# Mutating a minibinder against a bacterial nucleotidyltransferase domain-containing protein

The binder covers a largely helical surface of its target, a bacterial nucleotidyltransferase domain-containing protein. A phenylalanine lies at one end of this surface, small alanines run through the middle, and a glutamate sits near the other end. Neighboring loops and a short stretch of strand add hydrophobic side chains and several aspartates.

Target sequence: MTFQEIKELSVKIIHEEFAAAGISIKQIILFGSQSRGDAGPDSDWDFLVCVKDELSFPDKAIISAKIQTLLAEKLISADVIIKSEAKLNEERDNVGFITYYALKDGIAV

Starting minibinder, 87 residues: QRPLTPEEVIRDLLKFYLGGGQKAAVRLQKRLIKSGMSKAKTRELIEAAQQADFELRMRYPGSPALKKMAEKKAKEVLELYKRLQAQ

Folding the sequences together gives this model.
Amino acid sequence: MTFQEIKELSVKIIHEEFAAAGISIKQIILFGSQSRGDAGPDSDWDFLVCVKDELSFPDKAIISAKIQTLLAEKLISADVIIKSEAKLNEERDNVGFITYYALKDGIAV
Amino acid sequence: QRPLTPEEVIRDLLKFYLGGGQKAAVRLQKRLIKSGMSKAKTRELIEAAQQADFELRMRYPGSPALKKMAEKKAKEVLELYKRLQAQ
């Protein structure tokens, strides 16, 4: 699969699983090496999914594990990270959080 | 084509949990399918392994306990593997 095909399939699966869980997505950000164009053959896909309201720990575990499993079936190595709008705003200027790098270098998808 | 041994499953799970990331999870999924495990059983196992990874990353980031907890989680997922293979 091409870069564009992997991106589109991953975004489709993310939307489908969040919809099945009844959770609205505010934004999906592709970040990391795939967004910067410096990915190697072993590079993961990194997706940050912004949601309106913070999800519980169990709900985040279930939905991220499901999506990552479905992507693994397609041989797509991906991390799916979920952040509420409040968490994004809290973390956006702090280099100690993934949010900083996702907002600096990421691409809305 | 033969089933993965318990030792092979543990080794691959620990690679996933202790630095291999999602690439190691994809490799394990591929090896399970190639070993003859059904798609449905593989999905169930990998989903459990992924939930364990989430818990390890959220509860023990940078912790000296991470390795011991990863071994505990890997043994729990191995027990699921054994149950699935007995079906």

The binder's helix 3 follows the target's helical face from Glu73 to Phe57, while its helix 2 meets the region around the target's Leu75, Ser77 and Asp79. Every structure and every effect on binding described here is computed rather than measured. Mutations always refer to the binder, and each mutant is made from, and compared with, the best design so far.

1. Swapping in Q50S and R59Y is predicted to leave a far weaker binder. In helix 3 of the starting design, Gln50 rests against the target's Ala65 and hydrogen bonds to its Gln68, while Arg59 lies against the target's Phe57. Serine may be too short to reach Gln68, but the mutant cannot be placed reliably on the target, and either mutation could be responsible. The starting design stays.

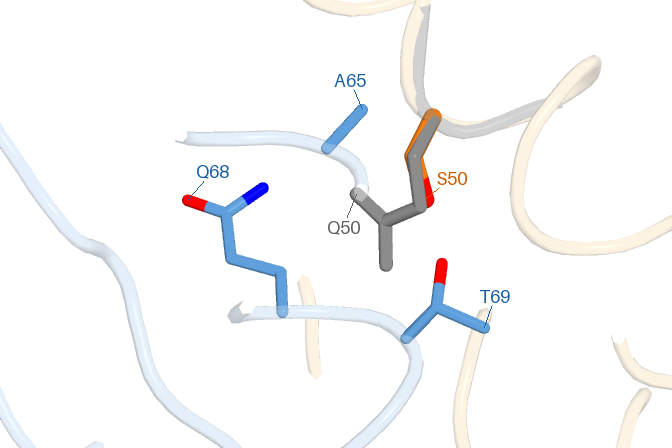
Q50S laid onto the earlier design's pose, with the old side chain in gray, the new one in orange and the target's Ala65, Gln68 and Thr69 in blue. Only one of the repeated predictions is pictured each time, with dashes for its possible hydrogen bonds; the description keeps to bonds found in a majority of the models.

2. When Q50E and R59Q are modeled, the complex is greatly destabilized, and no dependable binding arrangement emerges. Glutamate has nearly the shape of glutamine, but it would bring a charge against the target's Ala65 and cannot donate a hydrogen bond to its Gln68. Shortening the binder's Arg59 may also cost contact with the target's Phe57. Neither mutation is kept.

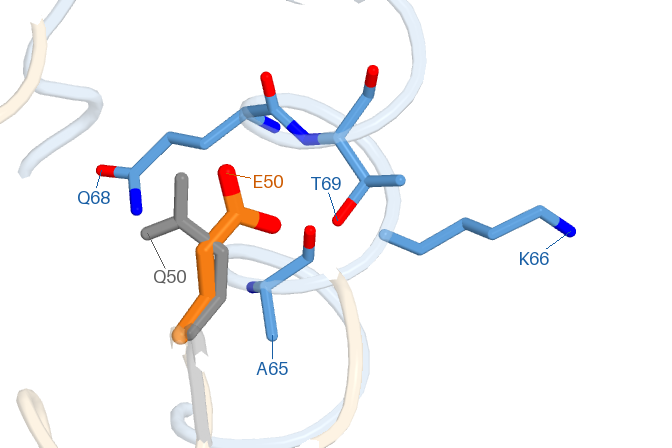
Q50E overlaid on the earlier pose, beside the target's Ala65, Lys66, Gln68 and Thr69.

3. For V26T with Q50Y, the predicted verdict is a severely impaired binder. Val26, in the binder's helix 2, nestles among the target's Ala72, Leu75 and Ser77. Threonine would put a hydroxyl in that mostly nonpolar spot, and tyrosine at binder position 50 may crowd the target helix. Both ideas are inferences, since the mutant's placement is uncertain. The starting design remains the best so far.

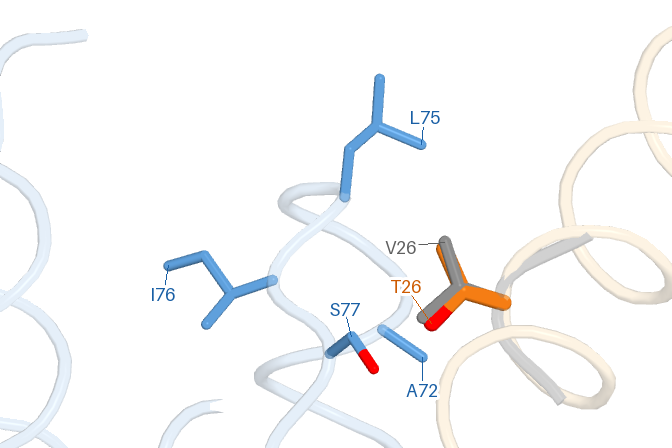
V26T overlaid on the earlier pose, among the target's Ala72, Leu75, Ile76 and Ser77.

4. The binder bearing Q29R and E55R is predicted to outperform the best design so far. Both positions keep their partners: Arg29 in helix 2 touches the target's Glu73, and Arg55 in helix 3 touches its Phe57. The binder's Gln51 also gains contact with the target's Ile62. Arginine plausibly suits both an acidic neighbor and an aromatic ring, although no new salt bridge appears and the credit cannot be divided. Both mutations are carried forward.

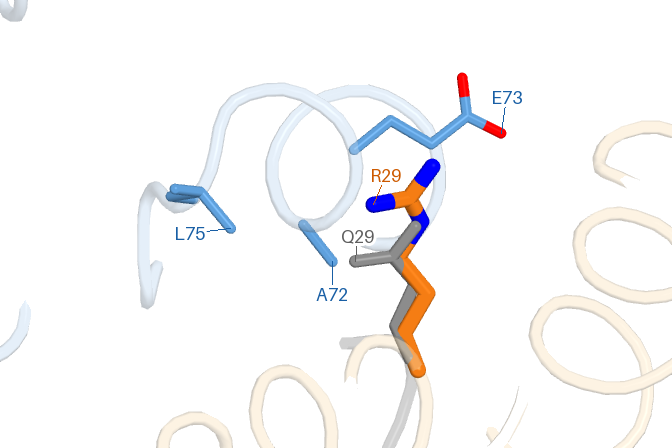
Q29R beside the target's Ala72, Glu73 and Leu75.

5. For the V26A and Q51Y mutant, the interface is predicted to bind far worse, with no trustworthy structure for the complex. Alanine would fill less of the space by the target's Ala72 and Leu75. In the binder's helix 3, tyrosine may be too bulky where Gln51 meets the target's Ile62 and Ala65. Mutant 4 stays in place.

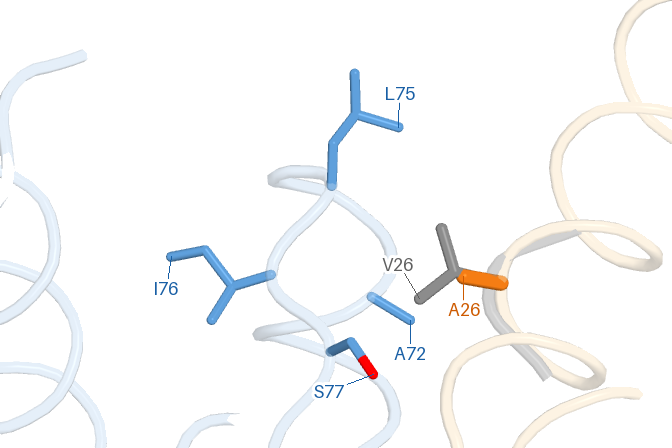
V26A overlaid on the earlier pose, near the target's Ala72, Leu75 and Ser77.

6. Introducing K23E and F54M is expected to weaken binding sharply. Lys23 in the binder's helix 2 touches the target's Asp42, which would probably repel a glutamate. Phe54 in helix 3 lies against the target's Phe57, Lys60 and Ala61, where flexible methionine may be a poor substitute for a flat ring. The mutant finds no convincing fit and is dropped.

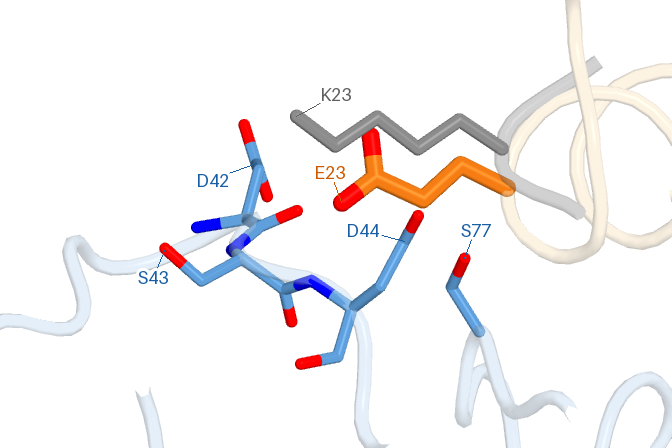
K23E overlaid on the earlier pose, near the target's Asp42, Ser43, Asp44 and Ser77.

7. When Q22A and Q50M are modeled, the complex is stabilized. In the binder's helix 2, Ala22 keeps contact with the target's Ser77 and Ala78 but no longer reaches its Gln68 or Asp79. The binder's Met50 gives up the hydrogen bond to the target's Gln68 and instead lies against both that residue and Ala65. An unbranched, nonpolar chain may suit this spot, though the gain belongs to the pair. Both mutations are kept.

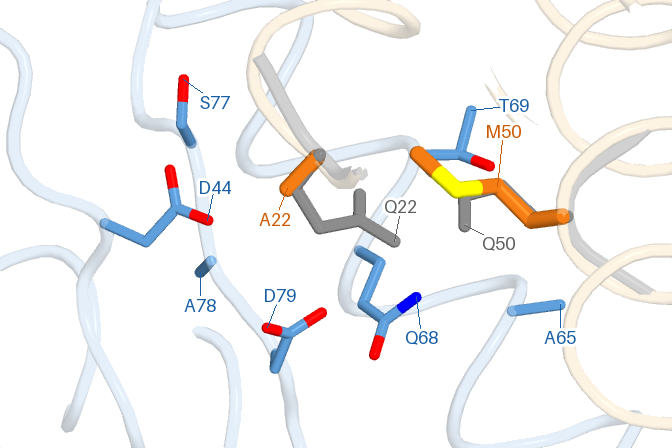
Q22A and Q50M with the target's Ala65, Gln68, Ser77, Ala78 and Asp79.

8. The computed verdict on R29M with F54I is a greatly impaired binder. The binder's Met29 touches the target's Ala72 as well as Glu73, but offers no positive charge. Its Ile54 keeps the target's Ala61 and trades Phe57 and Lys60 for Ser64 and Ala65. Nearby contacts shift too, with the binder's Glu47 and Gln51 both leaving the target's Ala65. Losing the ring may disturb how helix 3 sits, but that mutation is not tested alone. Mutant 7 remains the best so far.

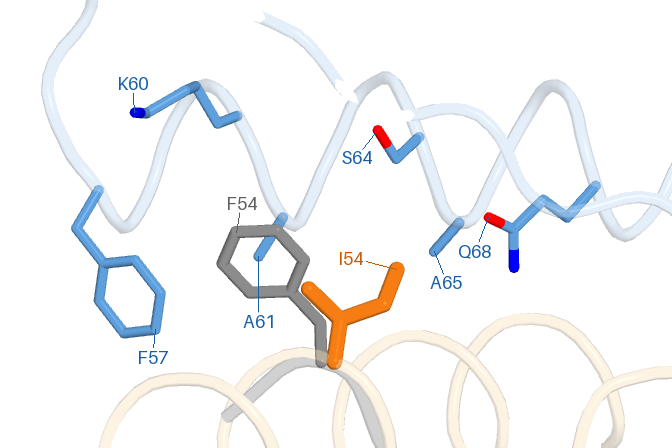
F54I among the target's Phe57, Lys60, Ala61, Ser64 and Ala65.

9. The binder bearing A22Q and R29Y is predicted to perform about like the best design so far. Its restored Gln22 reaches the target's Asp79 again, and Tyr29 takes over arginine's contact with the target's Glu73. Unless the two effects cancel, neither a small residue at 22 nor a positive charge at 29 seems essential. The mutations are not adopted here.

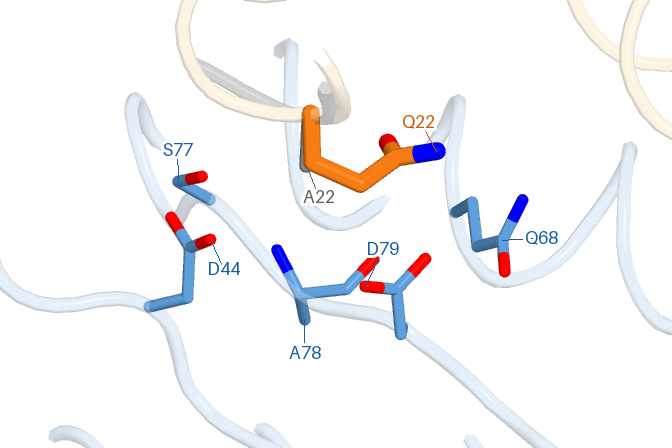
A22Q beside the target's Ser77, Ala78 and Asp79.

10. With A22V, K23R, V26P and I46V, the interface is expected to bind far worse, and its geometry is unresolved. Proline at 26 is a natural suspect because it lacks the backbone hydrogen that helps hold a helix together. However, the other mutations alter the binder's Ala22 beside the target's Ser77, its Lys23 salt bridge to Asp42 and its helix 3 contact from Ile46 to Thr69. All four are discarded.

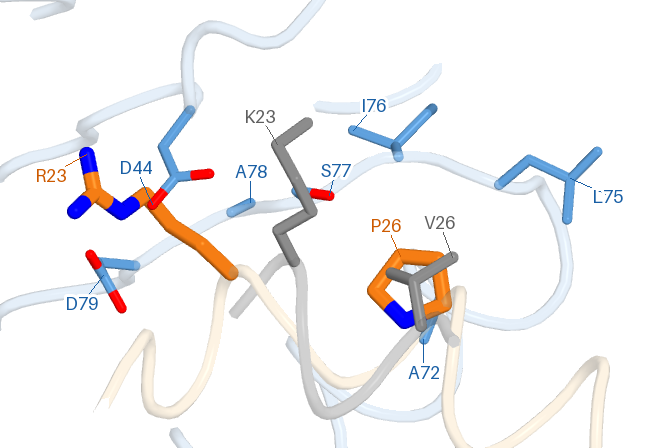
K23R and V26P overlaid on the earlier pose, near the target's Asp44, Ala72, Leu75 and Ser77.

11. Swapping in R29Y and M50Q is predicted to leave an about equally good binder. Tyr29 again touches the target's Glu73, and Gln50 recovers its hydrogen bond to the target's Gln68, while the binder's Lys23 loses its salt bridge to Asp42. In this setting glutamine seems a workable alternative to methionine, perhaps because their reach is similar. Mutant 7 is retained.

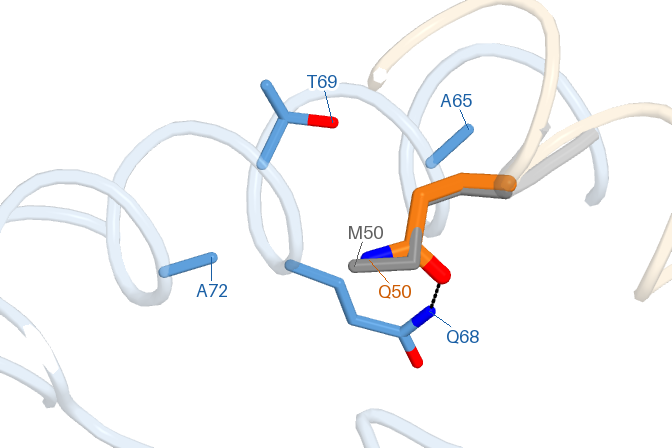
M50Q beside the target's Ala65, Gln68, Thr69 and Ala72.

12. Modeling R43Y, E47G, M50Y and R55S strongly destabilizes the complex and leaves the binder's position uncertain. All four lie in helix 3. Tyrosine cannot replace the salt bridge from Arg43 to the target's Glu73. Glycine removes a side chain that touches the target's Ala65, Lys66 and Thr69, and may loosen the helix. Added bulk at 50 and a shorter reach from 55 toward the target's Phe57 could also contribute. None is kept.

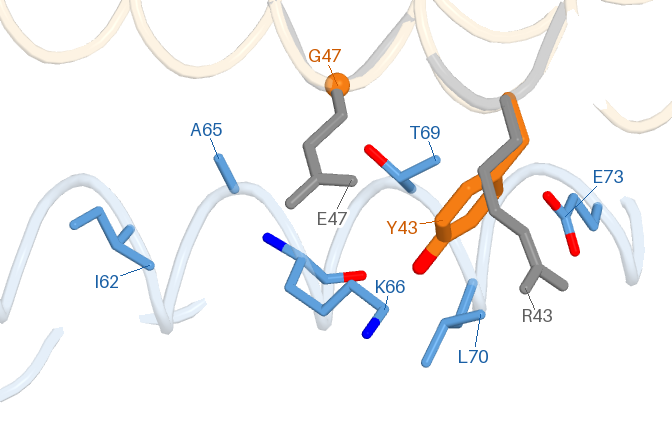
R43Y and E47G overlaid on the earlier pose, along the target's Ala65, Lys66, Thr69 and Glu73.

13. For K30S with F54L, the predicted verdict is a much poorer binder, without a reliable bound structure. Lys30 in the binder's helix 2 leans on the target's Leu75, which serine probably cannot reach. Leucine keeps binder position 54 hydrophobic but lacks the flat face that phenylalanine presents to the target's Lys60 and Ala61. Either loss could matter, and the pair is set aside.

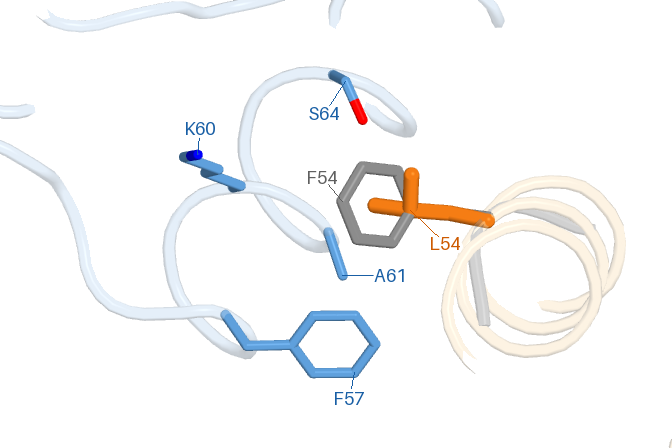
F54L overlaid on the earlier pose, by the target's Phe57, Lys60, Ala61 and Ser64.

14. The binder bearing P6D and M50Q is predicted to fall far short of the best design so far, and it cannot be positioned with confidence. The contacts do not explain this: Pro6, in the binder's helix 1, has no steady contact with the target, and Gln50 is tolerated in mutant 11, albeit alongside Tyr29. An effect on the binder's own fold is possible. Mutant 7 stays.

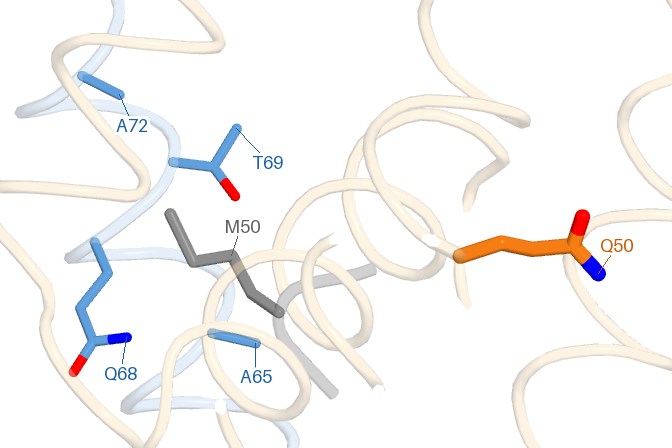
M50Q overlaid on the earlier pose, near the target's Ala65, Gln68 and Thr69.

15. For the A22Q, R29Y, R55E and R59H mutant, the interface is predicted to bind better. Gln22 regains the target's Asp79, and Tyr29 stays against its Glu73. In helix 3, Glu55 makes no steady target contact, while His59 settles against the target's Phe57, which Arg59 only grazes. Since the first two mutations make little difference in mutant 9, the gain probably involves R55E and R59H, singly or together. All four are carried forward.

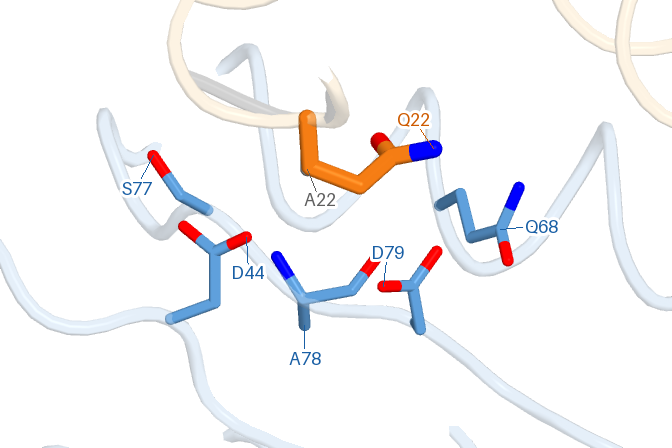
A22Q with the target's Asp44, Gln68, Ser77, Ala78 and Asp79.

16. When Q22E and F54Y are modeled, the complex is greatly destabilized. The binder's Glu22 keeps glutamine's contacts but brings a negative charge close to the target's Asp44 and Asp79. Its Tyr54 touches the target's Phe57 and Ser64 in addition to Lys60 and Ala61, so broader contact is no guarantee of improvement. Repulsion is a plausible cause, though the new hydroxyl may also carry a cost. Mutant 15 is retained.

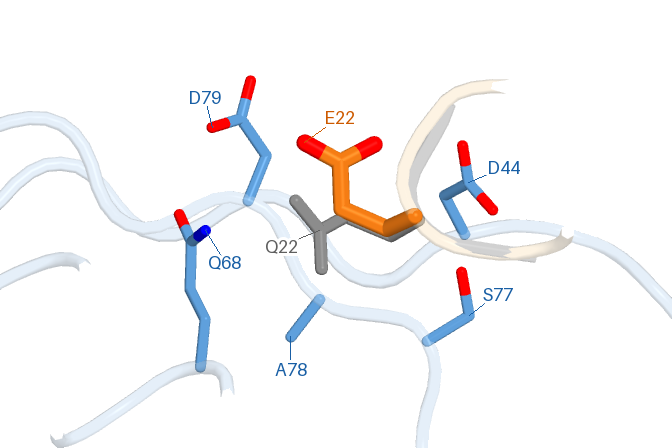
Q22E near the target's Asp44, Ser77, Ala78 and Asp79.

17. The computed verdict on V26W with M58I is a severely impaired binder with no clear placement. Tryptophan probably overfills the space that valine occupies by the target's Ala72, Leu75 and Ser77. In the binder's helix 3, branched isoleucine may not reach the target's Phe57 as Met58 does. Neither mutation is kept.

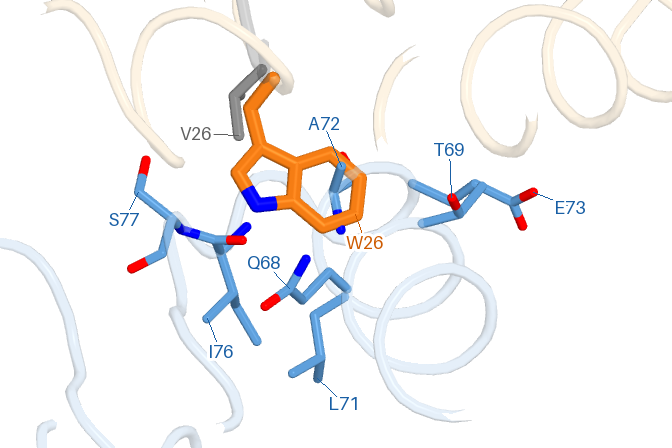
V26W overlaid on the earlier pose, near the target's Gln68, Leu71, Ala72 and Ser77.

18. The binder bearing R43F and F54M is predicted to underperform the best design so far by a wide margin. It gives up both the charge that pairs with the target's Glu73 and the ring that covers the target's Lys60 and Ala61. No dependable complex emerges, and the two losses cannot be separated. The mutant is discarded.

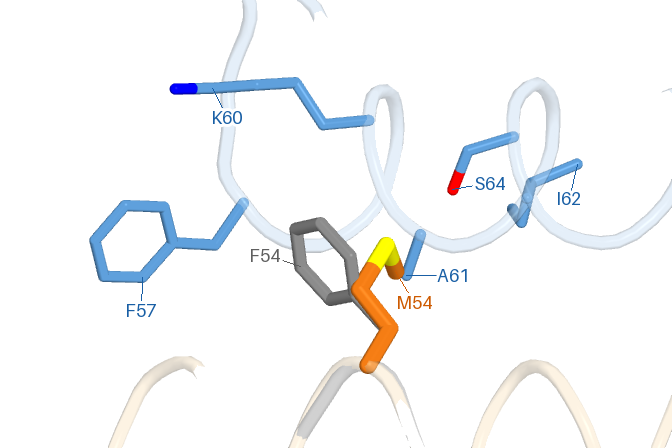
F54M overlaid on the earlier pose, by the target's Phe57, Lys60 and Ala61.

The best design overall is mutant 15, which is predicted to bind far better than the start and has a confidently modeled interface. Because binder positions 22 and 55 return to their original residues, its net mutations are Q29Y, Q50M and R59H.

Final sequence: QRPLTPEEVIRDLLKFYLGGGQKAAVRLYKRLIKSGMSKAKTRELIEAAMQADFELRMHYPGSPALKKMAEKKAKEVLELYKRLQAQ

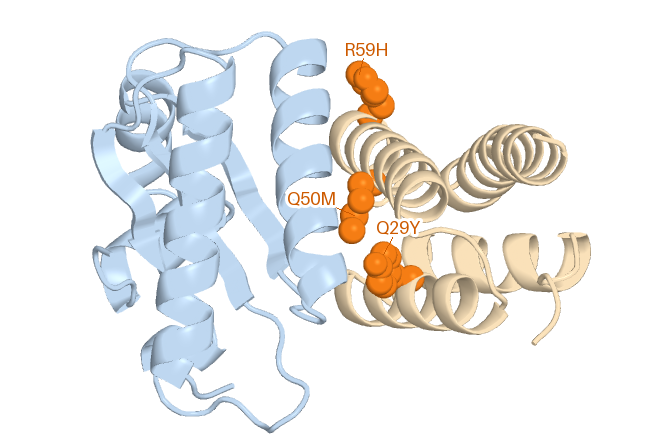
The final complex, with the target in pale blue, the binder in pale orange and the side chains that differ from the start as orange spheres.

Along the target's helical face, the predictions favor a binder whose helix 3 offers Arg43 to Glu73, a slender, uncharged methionine or glutamine at 50 to Ala65 and Gln68, and Phe54 to Lys60 and Ala61. In the best design, the binder's Met58 and His59 cover the target's Phe57, and its Arg57 pairs with the target's Asp79. On helix 2, the predictions favor compact, nonpolar Val26 beside the target's Ala72 and Leu75, with neutral glutamine or alanine at 22 and positive Lys23 near the target's aspartates. Binder position 29 accepts arginine or tyrosine against the target's Glu73.

The predictions disfavor acidic residues at binder positions 22 and 23, a smaller, bulkier, polar or helix-breaking residue at 26, and a tiny, acidic or aromatic one at 50. They also disfavor every tested replacement of Arg43 or Phe54. Because every mutant carries several mutations, these preferences are inferences from combinations.